The target is a PH domain-containing protein from Neognathae.

Target sequence: MEKKTILEELLLKKSQQKKKISPINYKKRLFVLTKANLSYYEYDKGKKGSKRGSIEIEKIRCVETVNLEESTPPARQYPFQIVYKGGLLYVYATSEESRERWLAALHKGNTIPLCTKIFK

Starting minibinder sequence: PSEEMLDFAENIMDAFRDKGGDPDYLARFLLKAMSRLDEVERENPNPPEAERQENEALRSMINSGLAEVKKSGSAEEIERFLDDMKRAL

This is the structural model for those sequences.
């Protein structure tokens, strides 16, 4: 069933701001992967909150680890990026094993060509 | 509410909590945000109506936060106000 949860984990996401009226921040989001969607929700004080975004799996173009040496480093050490039709997310896994799990799940859920380094 | 408004409401609460509920830091954070919003509007003085309304809402949040800092004597009162403001979005 397309709504069955494949993977669910609390991860950090780099905030996105068009107006930049406050500093860039890193937000906890509960990421939920199903066959059809990757969704993420507010998460505060142990509670799942409002949905803040959803990406159709068919629209994901590339999921890869990233080197953030040229960026301000976050408090976490396991970044990956999700390139999709409409944008780009930077997400920080909780461990190297967690990152590998997310990459594998997103690639396996795929009608998407394997990413071939389009983010150099 | 727009994604920008929701993000900013979260950023206000995060700034307050990160400094242990320091009202002076929160006031400075909000004044800096107001200055940046002034710059945004100066650089784009005739935005589409949806953007104009978003800017008005962002400014209203900033002004409401500043008013609460001046009024309140405790971090608990300020935090409750910020929660209520976000929830009202």
């Amino acid at each position: 069933m397309e709504k069955k949860t494949i993977l669910e984990e609390l991860l950090l996401k780099k905030s996105q701001q068009k107006k930049k009226i406050s500093p860039i921040n890193y937000k906890k989001r509960l990421f939920v992967l199903t066959k059809a969607n990757l969704s993420y929700y507010e998460y505060d004080k142990g509670k799942k909150g409002s949905k803040r975004g959803s990406i159709e799996i068919e629209k994901i173009r590339c999921v890869e680890t990233v080197n953030l040496e040229e960026s301000t480093p976050p408090a976490r050490q396991y970044p990956f990026q999700i390139v999709y039709k409409g944008g780009l997310l930077y997400v920080y896994a909780t461990s190297e094993e967690s990152r590998e799990r997310w990459l594998a799940a997103l690639h396996k859920g795929n009608t998407i060509p394997l990413c071939t380094k389009i983010f150099k | 509410p727009s994604e920008e408004m929701l993000d900013f409401a979260e950023n206000i609460m995060d700034a307050f909590r990160d400094k242990g509920g320091d009202p002076d830091y929160l006031a400075r954070f909000l004044l800096k945000a107001m200055s940046r919003l002034d710059e945004v509007e100066r650089e784009n003085p005739n935005p589409p109506e949806a953007e104009r309304q978003e800017n008005e809402a962002l400014r209203s949040m900033i002004n409401s936060g500043l008013a609460e800092v001046k009024k309140s004597g405790s971090a608990e009162e300020i935090e409750r106000f910020l929660d209520d403001m976000k929830r009202a979005l």

None of the binders described here has been made or tested, and all structures and binding effects are predictions.

## Variant 1: R36T

Arg36, on helix 2 of the binder, rests against target Ile21. With R36T, predicted target engagement is comparable to that of the reference, meaning the best design so far and here the starting one. Threonine still touches Ile21, which suggests that this contact needs neither the length nor the charge of arginine. The mutation is not kept.

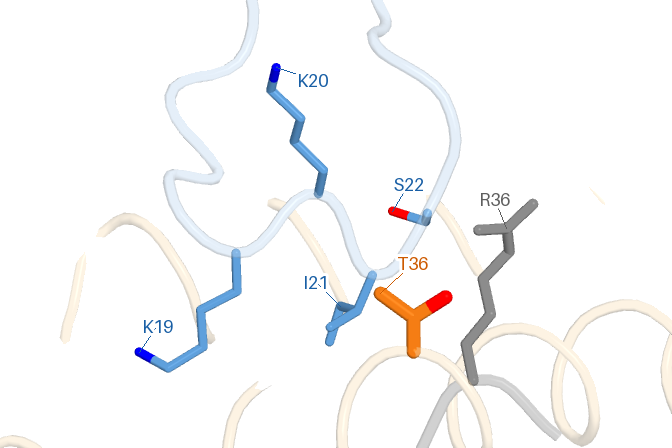
R36T near target Lys19, Lys20, Ile21 and Ser22, with the old side chain in gray, the new one in orange and target residues in blue. In every panel, a dashed line is a polar contact in that particular model; only those that persist from model to model count as bonds in the text.

## Variant 2: E10W+V40Q+N55W

Binder Glu10 forms salt bridges with target Lys27, Arg29 and Arg52, while Val40 touches target Lys19 and Asn55 hydrogen-bonds to it. In this variant, predicted binding is far weaker than in the reference, and no reliable pose emerges. Putting a bulky, neutral indole in place of a carboxylate among basic residues is a plausible cause, although the mutations cannot be judged separately.

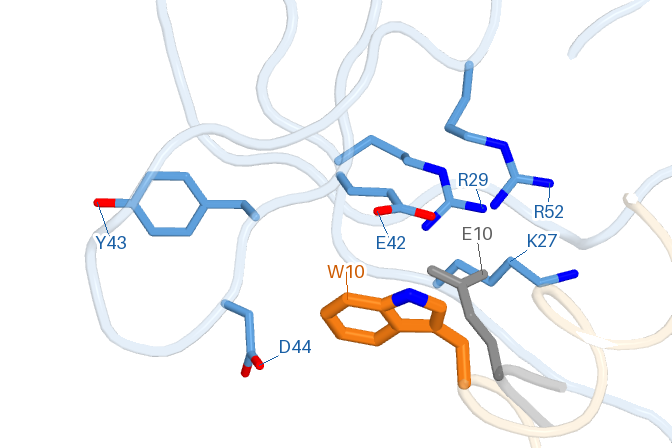
E10W amid target Lys27, Arg29, Glu42 and Arg52.

## Variant 3: L37W

Binder Leu37 only grazes target Ile21. With tryptophan in its place, predicted binding holds steady. The ring lies against Ile21, as binder Ala33 now does, and binder Glu51 pairs with target Lys19. These added contacts apparently bring no net benefit, and the starting design remains the reference.

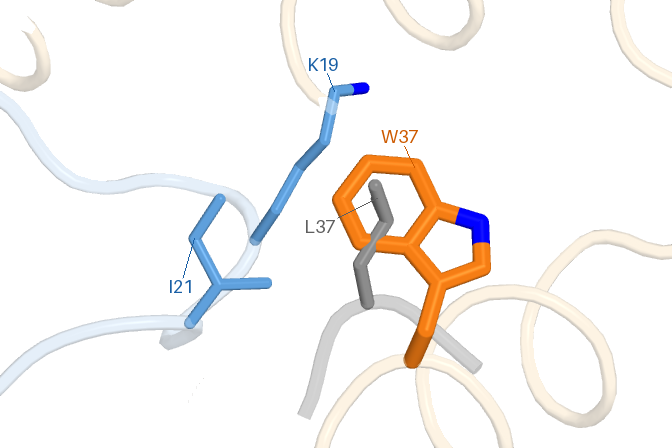
L37W beside target Lys19 and Ile21, with the old binder laid onto the new pose.

## Variant 4: N11D+F16H+R36T

Binder Asn11, on helix 1, hydrogen-bonds to target Ser22 and Lys27. Phe16 has no lasting contact with the target, and Arg36 leans on its Ile21. There is reason to expect that these mutations together make binding stronger, and the variant becomes the reference.

Asp11 keeps the hydrogen bond to Ser22, fits against target Ser22 and Ile24, and forms a salt bridge with Lys27, which binder Asp14 gives up. Binder Phe29 also shifts its contact from Ser22 to Ile24. Aspartate has nearly the shape of asparagine and adds a charge that complements the lysine, so it offers a likely explanation. It is not tested alone, however, and although R36T was neutral by itself, F16H may contribute.

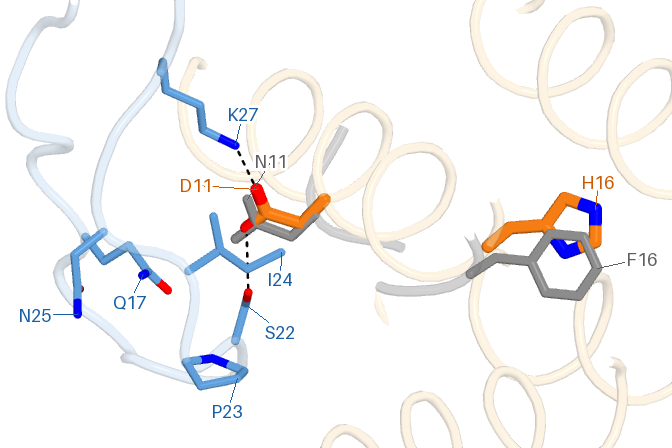
N11D and F16H, shown with target Ser22, Pro23, Ile24 and Lys27.

## Variant 5: D38S

Asp38, on binder helix 2, makes no persistent contact with the target. Where D38S is made, predicted affinity climbs. Ser38 makes no such contact either, so the contacts do not explain the gain. The mutation joins N11D+F16H+R36T in the new reference.

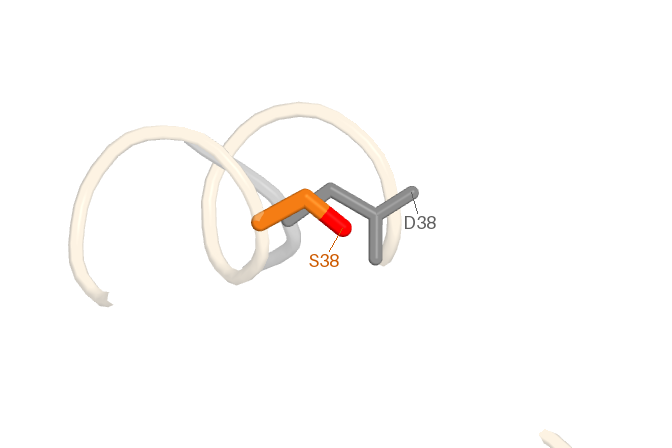
D38S, with no target residue near enough to be drawn.

## Variant 6: E4W

Binder Glu4 hydrogen-bonds to the backbone of target loop residues Lys18 and Lys19 and lies against the latter. E4W greatly reduces predicted engagement relative to the reference. Tryptophan spreads over target Gln17, Lys18, Lys19 and Ile21 but makes none of those hydrogen bonds. This lysine-rich loop probably suits a slender, negatively charged side chain better than a broad aromatic one.

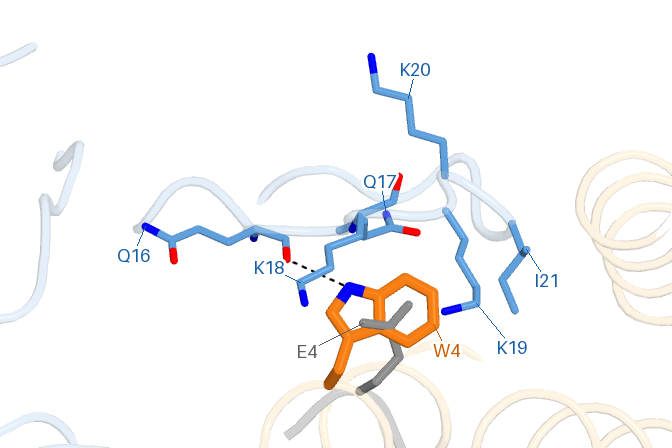
E4W against the target loop from Gln16 to Ile21.

## Variant 7: L6Y

Binder Leu6 sits against target Arg52. In the L6Y variant, the modelled association is weaker than in the reference. Tyrosine keeps the contact, but binder Glu3, Asp7 and Glu10 all lose their salt bridges to Arg52, while Glu10 gains one to target Lys27. The larger ring seems to disturb the charge pairing around the arginine.

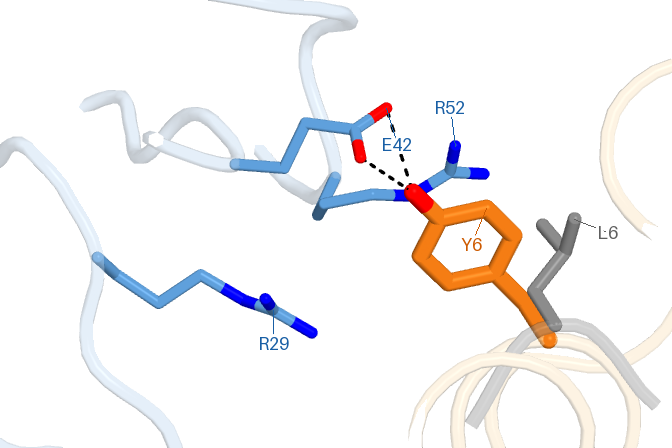
L6Y near target Arg29, Glu42 and Arg52.

## Variant 8: E4R+D14H+F29S

In the binder, Glu4 holds the target backbone at Lys18 and Lys19, Asp14 skims target Ile24, and Phe29 covers target Pro23 and Ile24. With all three replaced, predicted binding worsens sharply.

The pose shifts: Arg4 lies against target Gln16 and Gln17, His14 just reaches target Asn25, and Ser29 has no stable partner. Binder Glu54, Asn55 and Leu58 all let go of Lys19. Repulsion between arginine and the basic loop may combine with the loss of aromatic packing.

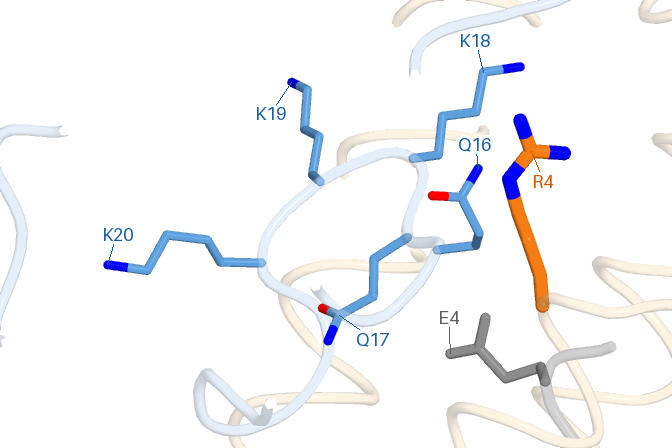
E4R beside the target loop from Gln16 to Lys20.

## Variant 9: E3K+E10D+E51V

Binder Glu3 pairs with target Arg52, Glu10 pairs with target Arg29 and Arg52, and Glu51 brushes target Lys19. These mutations are expected to make binding much weaker, and the binder can no longer be placed with confidence. Lys3 would bring a positive charge toward Arg52, and the shorter Asp10 might fall short of the arginines, but neither effect is isolated.

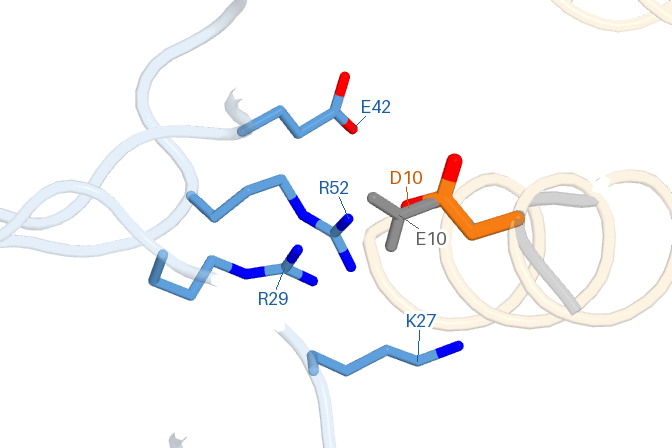
E10D laid onto the earlier design's pose, with target Lys27, Arg29, Glu42 and Arg52.

## Variant 10: D11M+F29W+E51H

Binder Asp11 engages target Ser22, Ile24 and Lys27, Phe29 rests on target Pro23 and Ile24, and Glu51 lies at the edge of target Lys19. When all three are mutated, predicted affinity falls steeply, and no trustworthy pose remains. Methionine cannot reproduce the salt bridge of aspartate, and tryptophan may crowd the loop; either could contribute.

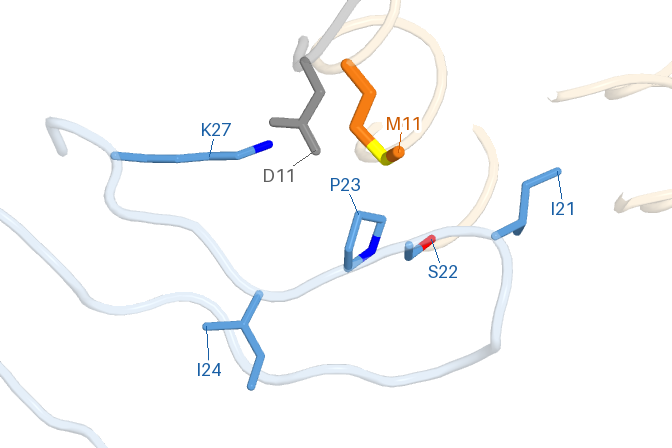
D11M facing target Ile21, Ser22, Pro23, Ile24 and Lys27.

## Variant 11: R17K+K19R+K86L

Binder Arg17 and Lys86 form salt bridges with target Asp44 and Glu42, respectively, while the binder's own Lys19 has no steady partner on the target. Computed engagement drops far below that of the reference.

Lys17 preserves the bridge to Asp44 and Arg19 stays out of the interface, but Leu86 loses Glu42, and binder Glu10 no longer rests against that residue. K86L is the likeliest culprit, though unproven, since the lysine may offset the neighbouring negative charges of Glu10 and Glu42.

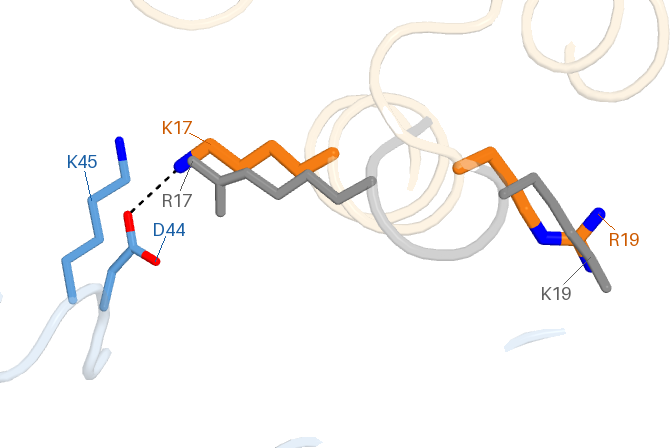
R17K and K19R in the binder, with target Asp44 and Lys45.

## Variant 12: L37V+E54K+N55T

Binder Leu37 lightly touches target Lys19 and Ile21. On helix 3, Glu54 holds that lysine by a salt bridge and Asn55 by a hydrogen bond. The variant is predicted to bind about as strongly as the reference and is not carried forward.

Val37 settles against Ile21, Lys54 and Thr55 disengage, and even binder Glu4 loses its contacts with target Lys18 and Lys19. New salt bridges from binder Asp7 and Glu10 to target Lys27 may compensate. The polar contacts of helix 3 appear dispensable, at least in this combination.

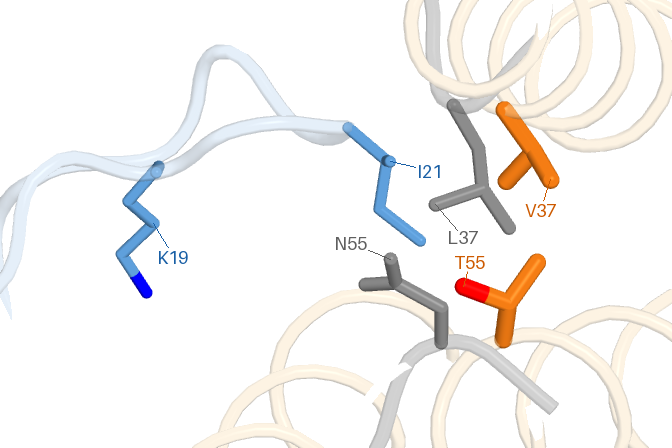
L37V and N55T near target Lys19 and Ile21.

## Variant 13: E3Q

Binder Glu3 forms a salt bridge with target Arg52. With E3Q, predicted binding is essentially unchanged, and the reference stands. Gln3 holds the same arginine through hydrogen bonds, including one involving the backbone. A neutral polar residue seems sufficient here, perhaps because binder Asp7 and Glu10 still supply negative charge.

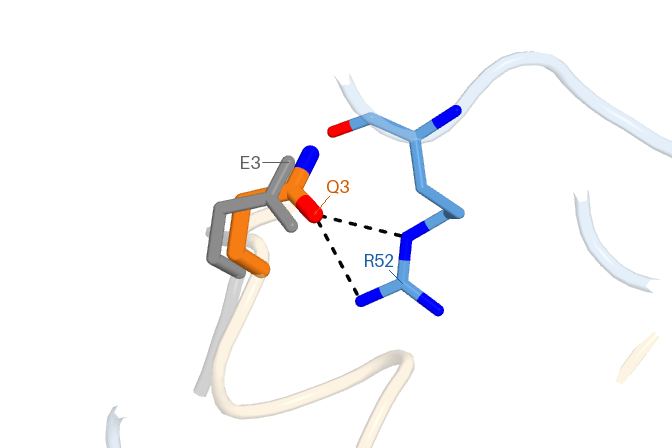
E3Q next to target Arg52.

## Variant 14: F8V

Binder Phe8 lies across target Ile21 and Ser22. There is reason to expect that F8V makes binding far weaker. Valine reaches Ile21 but not Ser22, and binder Leu58 loses its contact with target Lys19. Since both side chains are nonpolar, the size and flat face of the ring are probably what let it fill the space against this loop.

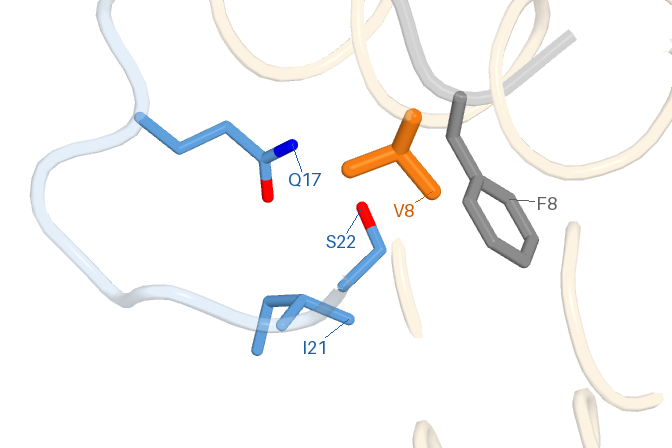
F8V with target Gln17, Ile21 and Ser22.

## Variant 15: L37E

Binder Leu37 is in only glancing contact with target Lys19 and Ile21. Where L37E is made, predicted affinity drops sharply. Glutamate scarcely reaches Ile21 and forms no salt bridge with Lys19. Tryptophan was tolerated here, as was valine in combination, so the position seems to care more about nonpolar character than size. A carboxylate beside Ile21 may give up hydration without gaining a partner.

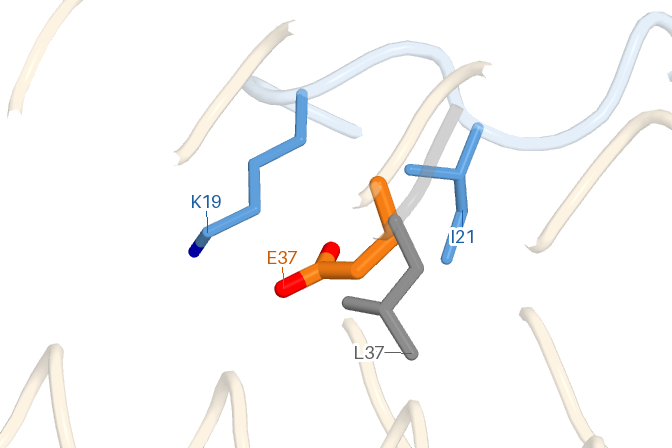
L37E beside target Lys19 and Ile21.

## Variant 16: E10L+N55D+K86I

Binder Glu10 bridges target Arg29 and Arg52, Asn55 hydrogen-bonds to target Lys19, and Lys86 pairs with target Glu42. Predicted engagement is greatly reduced relative to the reference, with no dependable pose to inspect. Nonpolar residues at 10 and 86 cannot pair with the charges on the target's strands, which is a plausible cause. Every replacement of Glu10 has fared this way, though always alongside other mutations.

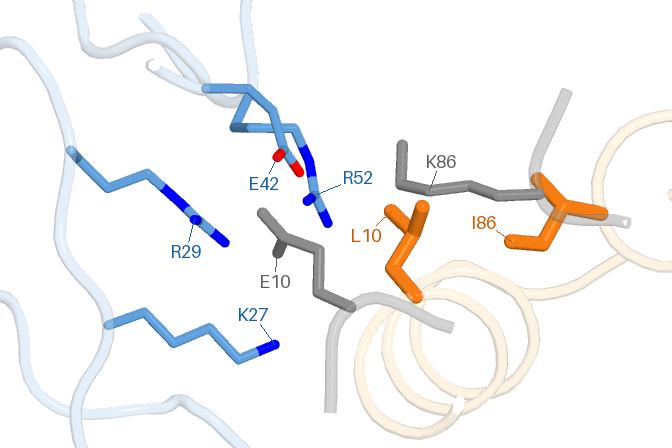
E10L and K86I with target Lys27, Arg29, Glu42 and Arg52.

## Variant 17: L26F

Leu26, on binder helix 2, has no sustained contact with the target. In the L26F variant, the modelled association is much weaker than in the reference. Phe26 also stays out of the interface, yet binder Glu3 leaves target Arg52 for Lys13, Gln16 and Tyr40. Binder Glu10 and Asp11 lose their packing against target Glu42 and Ile24, respectively. The effect is presumably indirect, with the larger ring altering how the binder's helices fit together.

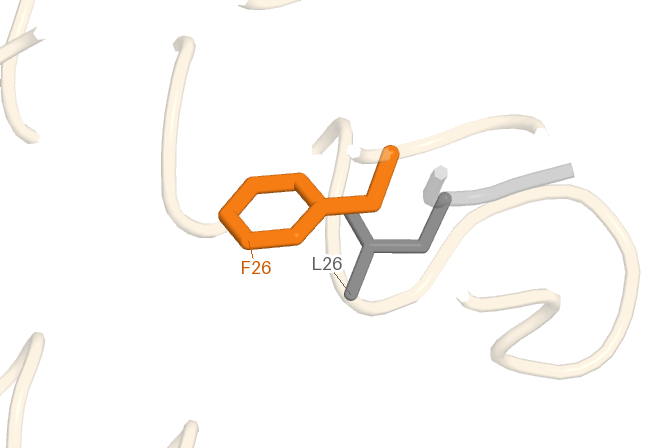
L26F, with no target residue close enough to appear.

## Variant 18: E4R+D11A+N55D

Binder Glu4 and Asn55 both hold target Lys19, Glu4 also holds target Lys18, and Asp11 meets target Ser22, Ile24 and Lys27. With these mutations, predicted binding worsens greatly.

In a shifted pose, Arg4 lies along target Gln16, Gln17 and Lys18, and Ala11 hardly touches target Ser22 and Asn25. Asp55 pairs with Lys18, while binder Glu3 and Leu6 leave target Arg52. The loss of acidic residues at 4 and 11 probably outweighs the new pairing.

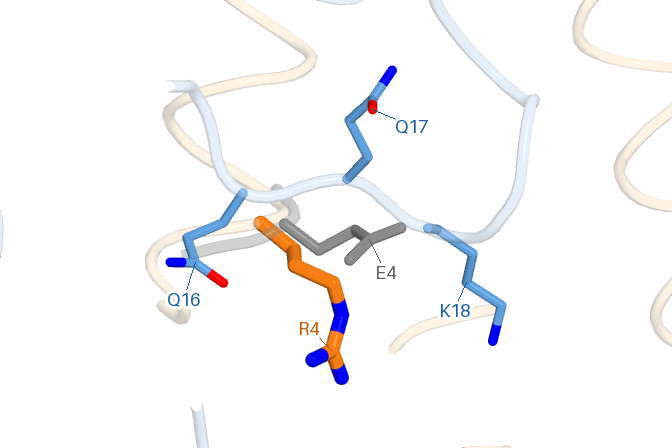
E4R near target Gln16, Gln17 and Lys18, with the old binder laid onto the new pose.

## Variant 19: E3W+L6V+E51D

Binder Glu3 pairs with target Arg52, Leu6 rests against it, and Glu51 grazes target Lys19. These mutations are expected to make binding weaker.

Trp3 touches target Gln16 and exchanges the Arg52 salt bridge for a backbone hydrogen bond. Val6 and Asp51 keep their predecessors' contacts, while binder Leu58 loses Lys19. Because E3Q was tolerated, the missing charge alone is an unlikely explanation, and altered side-chain sizes around Arg52 may matter more.

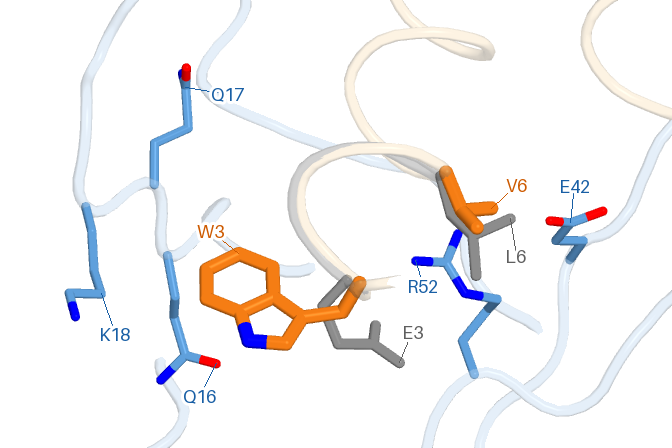
E3W and L6V with target Gln16, Gln17, Lys18, Glu42 and Arg52.

## The resulting design

The best design overall is variant 5, which carries N11D+F16H+R36T+D38S. It is predicted to bind far better than the starting design, and its interface is modelled with confidence.

Final sequence: PSEEMLDFAEDIMDAHRDKGGDPDYLARFLLKAMSTLSEVERENPNPPEAERQENEALRSMINSGLAEVKKSGSAEEIERFLDDMKRAL

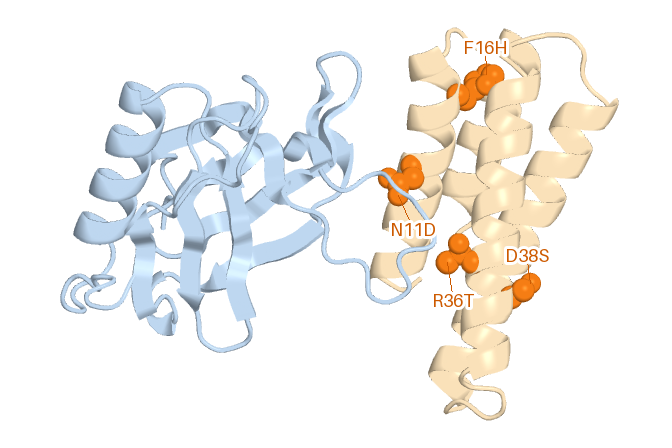
The whole final complex, with the target in pale blue, the binder in pale orange and the side chains of N11D+F16H+R36T+D38S as orange spheres.

## What this target wants

The predictions favor an acidic face on binder helix 1. Glu4 meets the target loop at Lys18 and Lys19, Asp7 and Glu10 pair with target Arg29 and Arg52, and Asp11 joins target Ser22 and Lys27. Position 3 accepts glutamate or glutamine, and leucine is the best residue tried at 6. Opposite the target's acidic Asp44 and Glu42, the favored design has basic residues at 17 and 86.

They also favor well-fitted nonpolar side chains against the target loop from Ile21 to Ile24. The clearest case is binder Phe8, supported by Phe29, Leu58 and a nonpolar residue at 37. Positions 36, 54 and 55 appear more forgiving.

The single mutations argue against tryptophan at 4, tyrosine at 6, a small side chain at 8 and a carboxylate at 37. The combinations argue, less directly, against a positive charge at 4 and against losing the charges at 10, 11 and 86. Positions outside the interface also deserve care, as the predictions prefer serine to aspartate at 38 and leucine to phenylalanine at 26.